User: The target is the cation transport regulator ChaB: MPYKSRSALPEAVKSHLPKHAQDIYLAAFNHAWEEYKNPEDRRGDESREEVAHKVAWAAVKQKYQKSGDDWVEK

The starting design is an antibody Fv: VH: QVQLVQSGAEVKKPGSSVKVSCKASGGSDSIYTDSWVRQAPGQGLEWMGRILPIIDMTNYAQKFQGRVTITADKSTSTAYMELSSLRSEDTAVYYCARALYPFTSTYYNRALDVWGQGTAVTVSS VL: DIQMTQSPSSLSASVGDRVTITCRASQSIDDDLSWYQQKPGKAPKLLIYAADNLHSGVPSRFSGSGSGTDFTLTITSLQPEDFATYYCQQHYSSPYTFGQGTKVEIK

Co-folded model of the target and the binder:
């Protein structure tokens, strides 16, 4: 399901990502949710939600890296 | 202002393979897909496949399944399309094209708004 | 596969004319349709995305409409630079097929 706002994001995302990274996650998830709505566009048996989370995390990792328990800009 | 620059024209014999490159420059904060579209002489546009490089996810038109491989090297911002077992009907101009997904929300994520200049591939016996 | 059928295949028109090109999908594609312009020897250029949204830098004489299966591209006052071939493309489901094209020629 698409996320309406940062407050709706999973707790692991909200508690570990700074606000700008949460904005990236939110946008990337919602775009991928729509882009991969049809199963024919997905690899194997991955669900729409699994693909959208993969894209969202990959987008965050382009600009942020893990430092201890938190994420910081590269 | 993303620009896509493709590798040069190729002449190939039937049964061989061709690998066309598509290098992006001027990128911005976005997610993107790279698609490959071909056009035989005097004919329309034919979608071949695409890649979402960020998670290495590909889709191919069934017609090309088994003969086409689309890859990307994120470190060089370059996508590749390889077509094997070439035949004379594969003679075409091959385009790469990009759909951009800006983080600020847009409808662009499906439309191909940036195109390479095209790569002419001639397959002759 | 979703088939995209354009009408007409070609047309002749004069500068200043109103031109209408249609695109029909073999099944509903919601608004997941784009329009492209292509001139000889050049790559296609995006005109309209999501059925009715004008791409940046495209003149306002171009417009798109439709949803579901029936879509229209309209040029309200044809200019000399508009003589080209026009393609629709669906983005609803892979493979993301194009229409066969509509050639707009000078009369």
């Amino acid at each position: 399901m698409p996320y309406k706002s940062r407050s709706a994001l999973p707790e692991a995302v909200k508690s570990h990502l700074p606000k700008h990274a949460q904005d990236i996650y939110l946008a990337a998830f919602n775009h991928a949710w729509e882009e991969y709505k049809n199963p024919e566009d997905r690899r194997g048996d991955e669900s729409r939600e699994e693909v959208a989370h993969k894209v969202a995390w990959a987008a965050v990792k382009q600009k942020y890296q893990k430092s201890g328990d938190d994420w910081v800009e590269k | 202002q993303v620009q896509l620059v493709q590798s040069g024209a190729e002449v190939k014999k039937p049964g061989s393979s061709v690998k066309v490159s598509c290098k992006a420059s001027g990128g911005s904060d976005s997610i993107y897909t790279d698609s490959w579209v071909r056009q035989a002489p005097g004919q329309g546009l034919e979608w071949m496949g695409r890649i979402l490089p960020i998670i290495d996810m590909t889709n191919y038109a069934q017609k090309f399944q088994g003969r086409v491989t689309i890859t990307a090297d994120k470190s060089t911002s370059t996508a590749y399309m390889e077509l094997s077992s070439l035949r004379s009907e594969d003679t075409a101009v091959y385009y790469c094209a990009r759909a951009l997904y800006p983080f600020t929300s847009t409808y662009y994520n499906r439309a191909l708004d940036v195109w390479g200049q095209g790569t002419a591939v001639t397959v002759s016996s | 596969d979703i088939q995209m059928t354009q009408s007409p295949s070609s047309l002749s028109a004069s500068v200043g004319d109103r031109v209408t090109i249609t695109c029909r999908a073999s099944q509903s594609i919601d608004d997941d349709l784009s329009w492209y312009q292509q001139k000889p020897g050049k790559a296609p250029k995006l005109l309209i995305y999501a059925a009715d949204n004008l791409h940046s830098g495209v003149p306002s004489r171009f417009s798109g409409s439709g949803s579901g299966t029936d879509f229209t591209l309209t040029i309200t006052s044809l200019q000399p630079e508009d003589f080209a071939t026009y393609y629709c493309q669906q983005h609803y489901s892979s493979p993301y097929t194009f229409g066969q094209g509509t050639k707009v020629e000078i009369k």

How does it sit on the target?

Model: All structures and outcomes here are computed predictions, so real binding may differ. Numbering runs sequentially along each chain. Binder residues are marked heavy or light, and unmarked residues are the target's.

Heavy L52, I54, I55 and M57 cover a helical surface including Y36, V55 and A58, while heavy F103 rests against I24, A27 and A59. Heavy R50 and R110 form salt bridges with E35, which also hydrogen-bonds to heavy Y101. Heavy D29 pairs with K63, light D32 pairs with K37, and light CDR3 follows the loop from N38 to D41.

Each round is compared with the reference, the best design so far.

User: Will the target be bound less tightly after heavy D29->T/R50->H/L52->Y?

Model: Yes, far less tightly, by prediction. The original residues provide salt bridges to K63 and E35 and packing against Y36. The variant cannot be placed reliably, so its contacts are unknown.

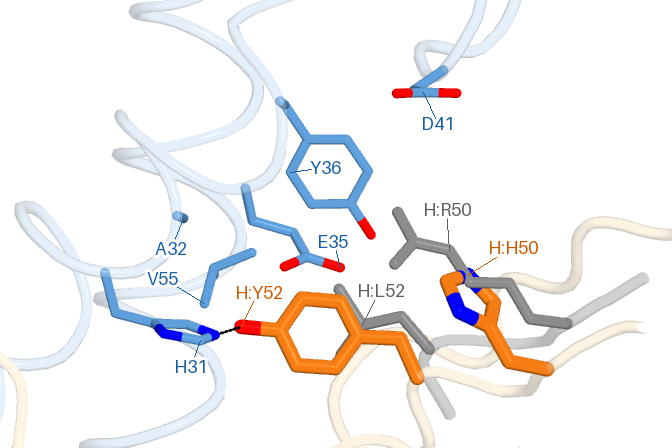
Heavy L52->Y/R50->H near E35, Y36 and D41, with old side chains gray, new ones orange and target residues blue. Only one of the repeated predictions is pictured each time, with dashes for its possible hydrogen bonds; a bond that most other predictions lack is treated as absent in the text.

User: Can the variant with heavy T33->Q/I54->L and light Y96->H out-bind the reference?

Model: Yes, it is predicted to, and it becomes the reference. Heavy T33 has no lasting contact, whereas the longer glutamine hydrogen-bonds to E35 and Y36. Heavy L54 adds V55 to its packing, light H96 keeps the hydrogen bond to D41, and heavy R50 gains a salt bridge to D41. No single replacement can take the credit.

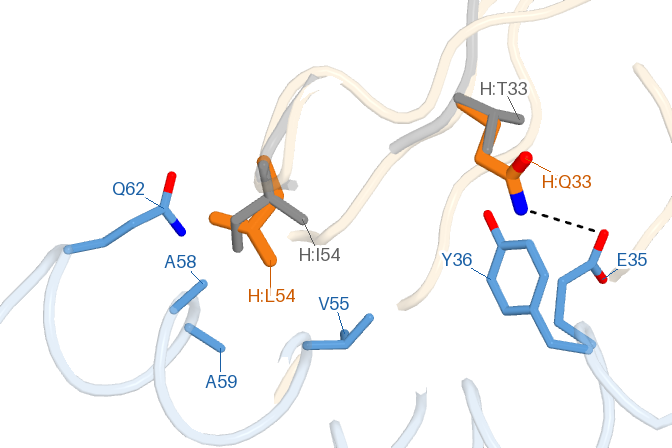
Heavy I54->L/T33->Q with E35, Y36, V55 and A58.

User: Does the heavy L52->Y/Y108->P variant bind less well than the reference?

Model: Yes, much less well in the model. Heavy Y52 keeps Y36 and adds V55, but heavy P108 retains only H31, giving up packing on E34 and hydrogen bonds to E35. Proline has no hydrogen-bond donor and restricts the backbone, which may contribute.

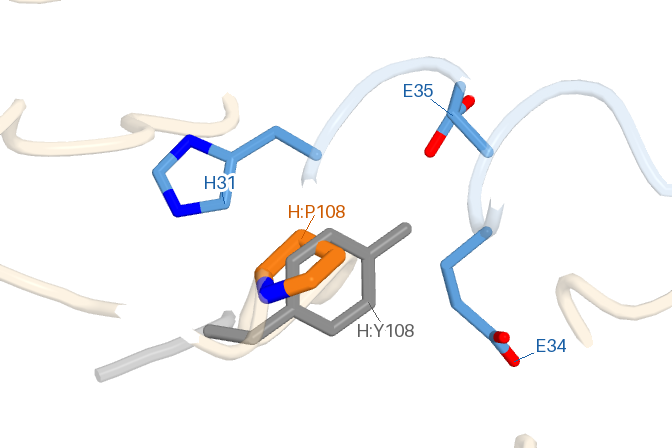
Heavy Y108->P beside H31, E34 and E35.

User: Does heavy Q33->T/L54->I with light H55->K favour binding or disfavour it?

Model: Neither, the prediction suggests, so the reference stays. The heavy reversions remove hydrogen bonds to E35 and Y36 and packing on V55, while light position 55 stays unengaged. Those contacts seem dispensable, hinting that light H96 matters in the earlier gain, though it is not isolated.

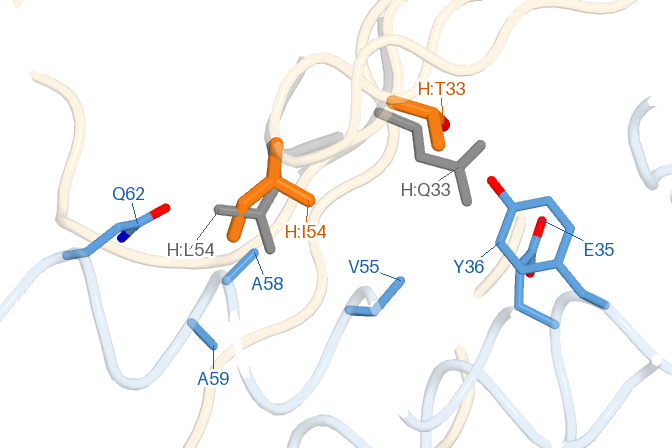
Heavy L54->I/Q33->T with E35, Y36, V55 and A59.

User: Does heavy S30->G/S105->G with light H91->R make this binder stickier?

Model: Yes, it is predicted to be stickier, and all three carry forward. Light R91 forms a salt bridge with E35, where the shorter, mostly neutral histidine makes no regular contact. That is a plausible cause, although the glycines could act through loop shape. Neither holds the target, and heavy position 105 loses its backbone hydrogen bond to H31.

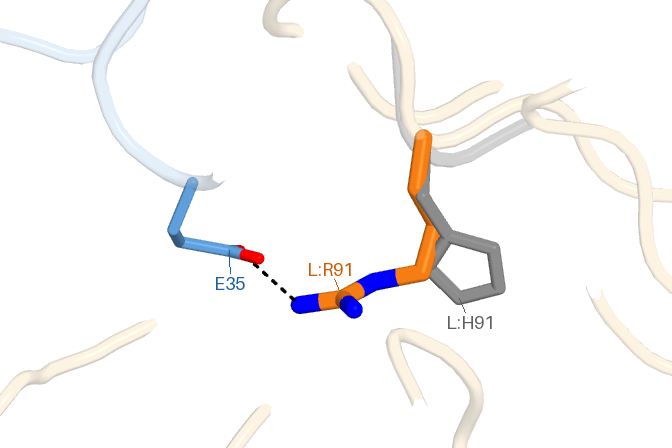
Light H91->R beside E35.

User: Will the target be bound less tightly after heavy L52->G/Y108->N/R110->S?

Model: Yes, predicted binding is far weaker. Heavy G52 exchanges packing against Y36 for a backbone hydrogen bond, and heavy N108 loses the tyrosine's contact, now with N30. Heavy position 110 is unengaged in both designs. Removing the leucine's nonpolar surface may be part of the cost.

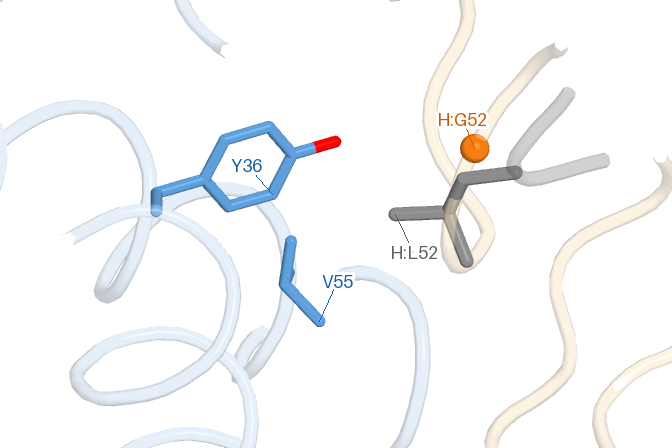
Heavy L52->G near Y36 and V55.

User: Can the variant with heavy L54->T/Y101->K and light Y92->F out-bind the reference?

Model: No, it is expected to fall far short. In the reference, heavy L54 covers A58, A59 and Q62, heavy Y101 meets H31, and light Y92 lies against K37 and N38. Lost packing is a possible cause, but the variant has no trustworthy placement to confirm it.

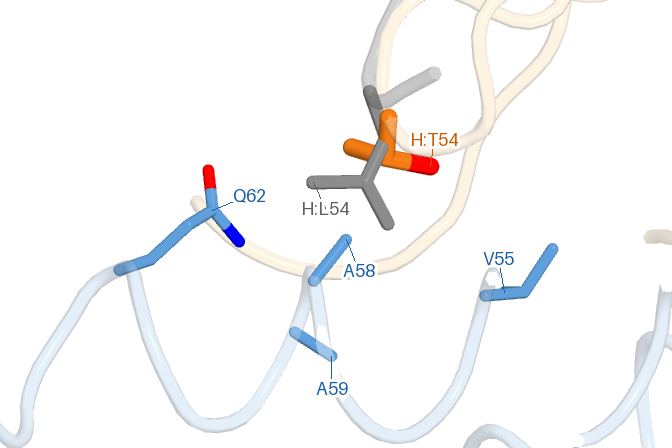
Heavy L54->T, overlaid on the reference's pose, near A58, A59 and Q62.

User: Does the variant with heavy Q33->R/D56->R and light S93->A bind less well?

Model: Yes, less well, as modelled. Heavy R33 gains a salt bridge to E35 but loses the hydrogen bond to H31. Heavy R56 loses a backbone hydrogen bond to R43, and light A93 lacks the hydroxyl that bonds to E40. Another positive charge at E35 apparently does not compensate.

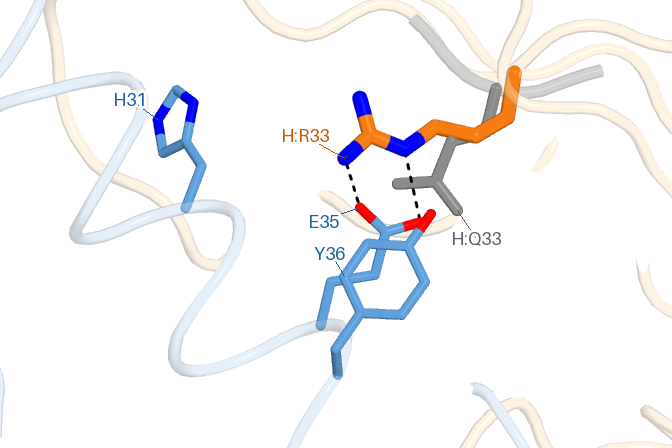
Heavy Q33->R among H31, E35 and Y36.

User: Does heavy T58->A with light D52->S favour binding or disfavour it?

Model: It favours predicted binding, giving a new reference. Heavy T58 only grazes R43, and neither new residue engages the target. Nearby, heavy M57 gains packing on R42 and heavy N59 loses its hydrogen bond to the D41 backbone. These contacts do not clearly explain the gain.

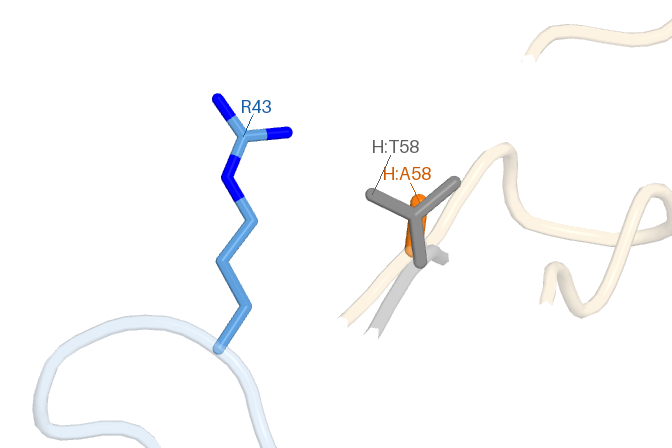
Heavy T58->A near R43.

User: Does heavy I55->T/F103->N with light Y92->F make the binder stickier?

Model: No, it is computed to be far less sticky. Heavy T55 and light F92 preserve their predecessors' contacts, but heavy N103 only skims the surface where phenylalanine packs against I24 and A59. A small polar amide probably suits that nonpolar patch poorly.

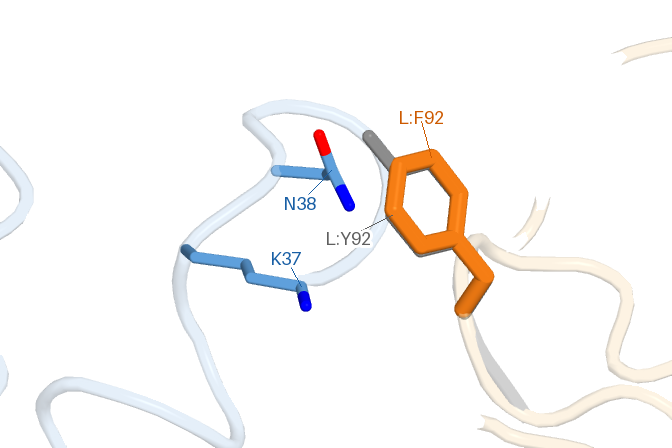
Light Y92->F beside K37 and N38.

User: Will the target be bound less tightly after heavy L54->I/Y101->A with light R91->V?

Model: Yes, far less tightly in the prediction. E35 loses both its hydrogen bond from heavy Y101 and its salt bridge from light R91, and neither alanine nor valine can supply these. Heavy I54 also loses A59, but isoleucine appears tolerated there earlier, making the other replacements likelier causes.

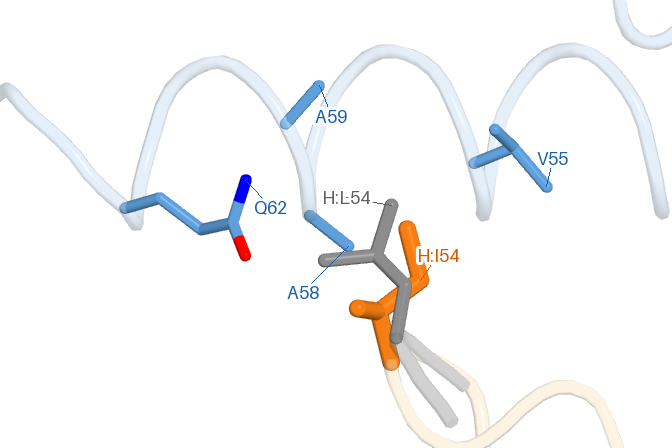
Heavy L54->I with A58, A59 and Q62.

User: Can the variant with heavy Y101->W and light D32->G/S93->E out-bind the reference?

Model: No, its modelled binding falls short. Heavy W101 spreads over H31, A32 and E35 but drops the hydrogen bond to E35. Light G32 loses the K37 salt bridge, and light E93 keeps little of the serine's contact with N38. Broader packing seems not to offset these losses.

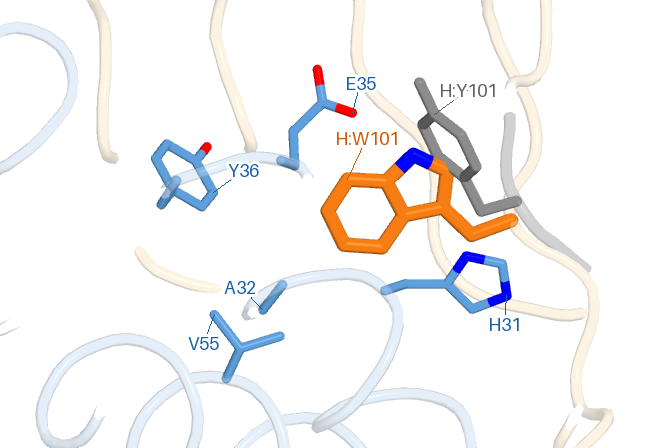
Heavy Y101->W near H31, A32 and E35.

User: Does the variant with heavy R50->N and light S94->E bind less well?

Model: Yes, predicted binding drops sharply. Heavy R50 bridges E35 and D41 and leans on Y36, while the short, neutral asparagine holds none of them. Light E94 keeps a backbone hydrogen bond to D41 but brings a negative charge beside it. Both replacements look ill suited to this acidic patch.

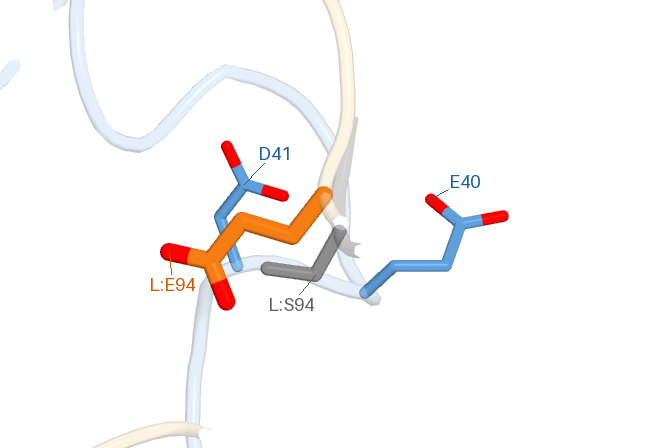
Light S94->E beside E40 and D41.

User: Does heavy R50->Q/Y101->L favour binding or disfavour it?

Model: It disfavours binding in the model. Heavy Q50 merely brushes D41, without the arginine's salt bridges, and heavy L101 loses H31 and E35. Leaving the target's acids with fewer partners probably outweighs the packing gained elsewhere on K63 and V55.

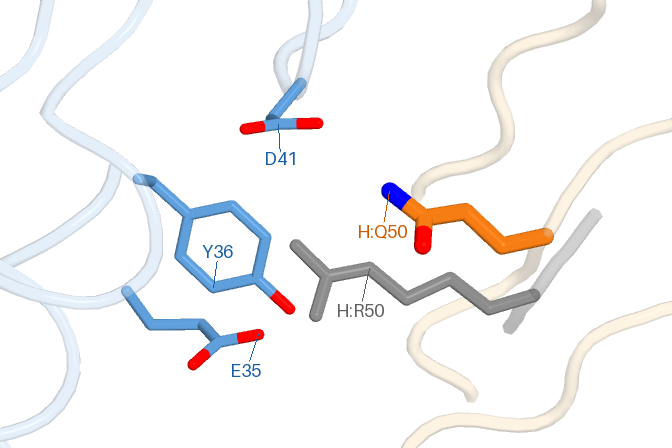
Heavy R50->Q with E35, Y36 and D41.

User: Does heavy L52->I with light R91->Y make the binder stickier?

Model: No, it is expected to be much less sticky. Heavy I52 still meets Y36, but uncharged light Y91 loses the E35 salt bridge. Heavy R50 also lets go of Y36 and D41, so the damage may extend beyond the replaced residues.

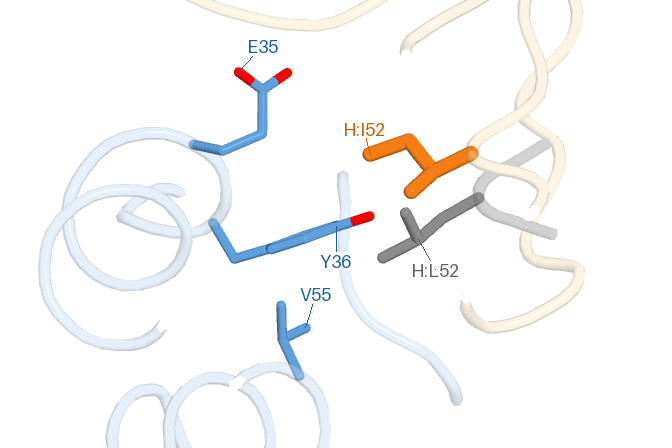
Heavy L52->I near E35, Y36 and V55.

User: Will the target be bound less tightly after heavy L54->M/I55->D/M57->Y?

Model: Yes, far less tightly, as computed. Heavy M54 keeps the leucine's partners, and heavy Y57 stays on R42 and R43 but leaves Y36. Heavy D55 gains a K54 salt bridge and hydrogen bonds to Y36 and R43, yet sits against nonpolar V55 and near acidic E46. Placing a charge there may cost more than those bonds return.

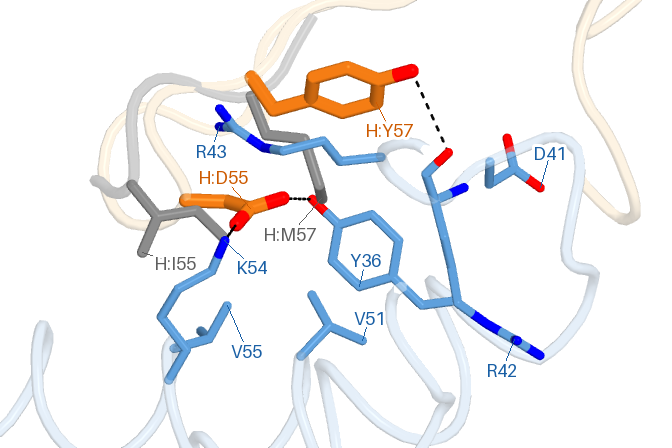
Heavy M57->Y/I55->D with Y36, R42, R43, K54 and V55.

User: Can the variant with heavy Q33->D/Y107->E and light R91->H out-bind the reference?

Model: No, it is predicted to fall short. Both heavy positions lose H31, and heavy D33, though hydrogen-bonded to Y36, puts an acid beside E35. Light H91 gives up the E35 salt bridge, so the charge balance there probably worsens.

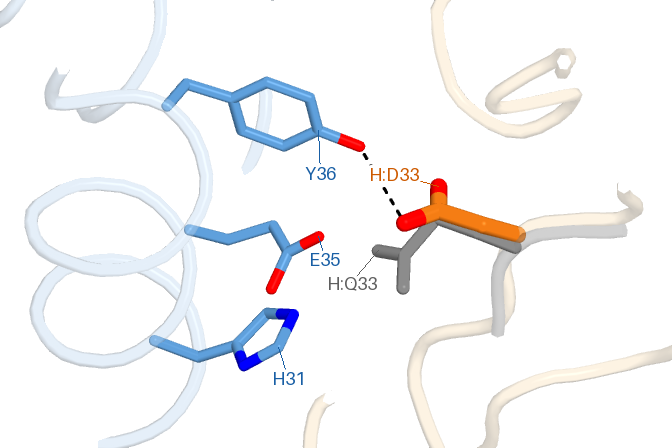
Heavy Q33->D among H31, E35 and Y36.

User: Does the variant with heavy G30->P/D56->R and light D32->L bind less well?

Model: Yes, far less well, by prediction. Light L32 removes a like-charge approach to E34 but also the K37 salt bridge. Heavy P30 gains a backbone hydrogen bond to Q62, while neighbouring heavy D29 loses its bridge to K63. Heavy position 56 only grazes R43 either way, so the lost charge pairs are the likelier explanation.

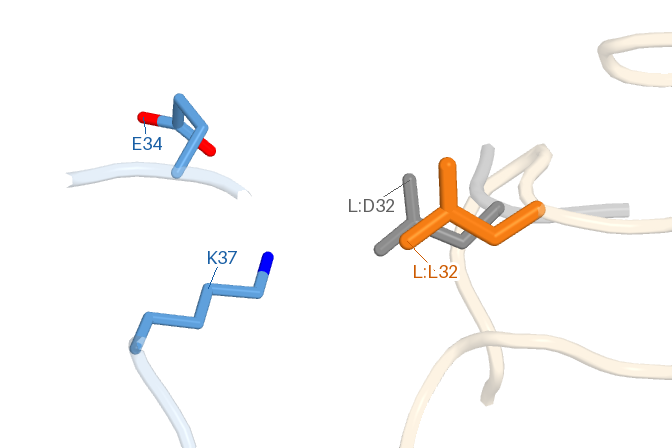
Light D32->L near E34 and K37.

User: Which design comes out best?

Model: The reference from the ninth round: VH: QVQLVQSGAEVKKPGSSVKVSCKASGGSDGIYQDSWVRQAPGQGLEWMGRILPLIDMANYAQKFQGRVTITADKSTSTAYMELSSLRSEDTAVYYCARALYPFTGTYYNRALDVWGQGTAVTVSS VL: DIQMTQSPSSLSASVGDRVTITCRASQSIDDDLSWYQQKPGKAPKLLIYAASNLHSGVPSRFSGSGSGTDFTLTITSLQPEDFATYYCQQRYSSPHTFGQGTKVEIK

It carries heavy S30->G/T33->Q/I54->L/T58->A/S105->G and light D52->S/H91->R/Y96->H. It is predicted to bind far better than the start, with a confidently modelled interface.

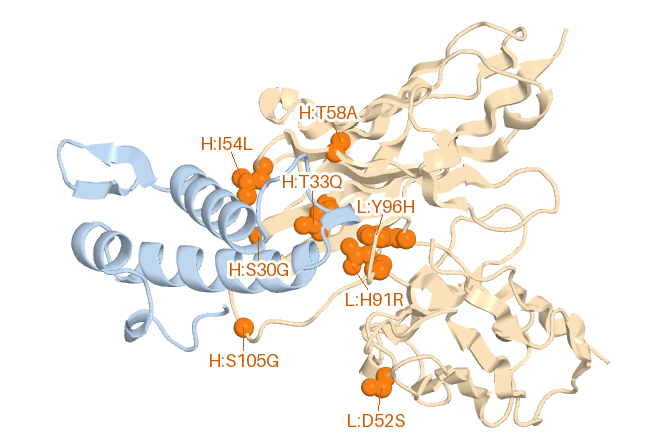
The whole final complex, with the target pale blue, the binder pale orange and side chains that differ from the start as orange spheres.

User: What does this target want from a binder?

Model: The replacements come in groups, so the preferences are inferred. The predictions favour long positive side chains and hydrogen-bond donors around E35 and D41: heavy R50 reaching both, light R91 and heavy Y101 on E35, and light S94 and H96 on D41. They favour nonpolar packing along the helices, with heavy L52 and M57 on Y36, heavy L54 on A58 and A59, heavy I55 on V55, and aromatic heavy F103 on I24 and A59. Acids suit the lysines, with heavy D29 facing K63 and light D32 facing K37.

They disfavour removing the arginines at heavy 50 and light 91, adding acids beside E35, D41 or E46, and making the nonpolar contacts small or polar. An extra salt bridge is no assurance of better predicted binding when existing contacts are lost alongside it.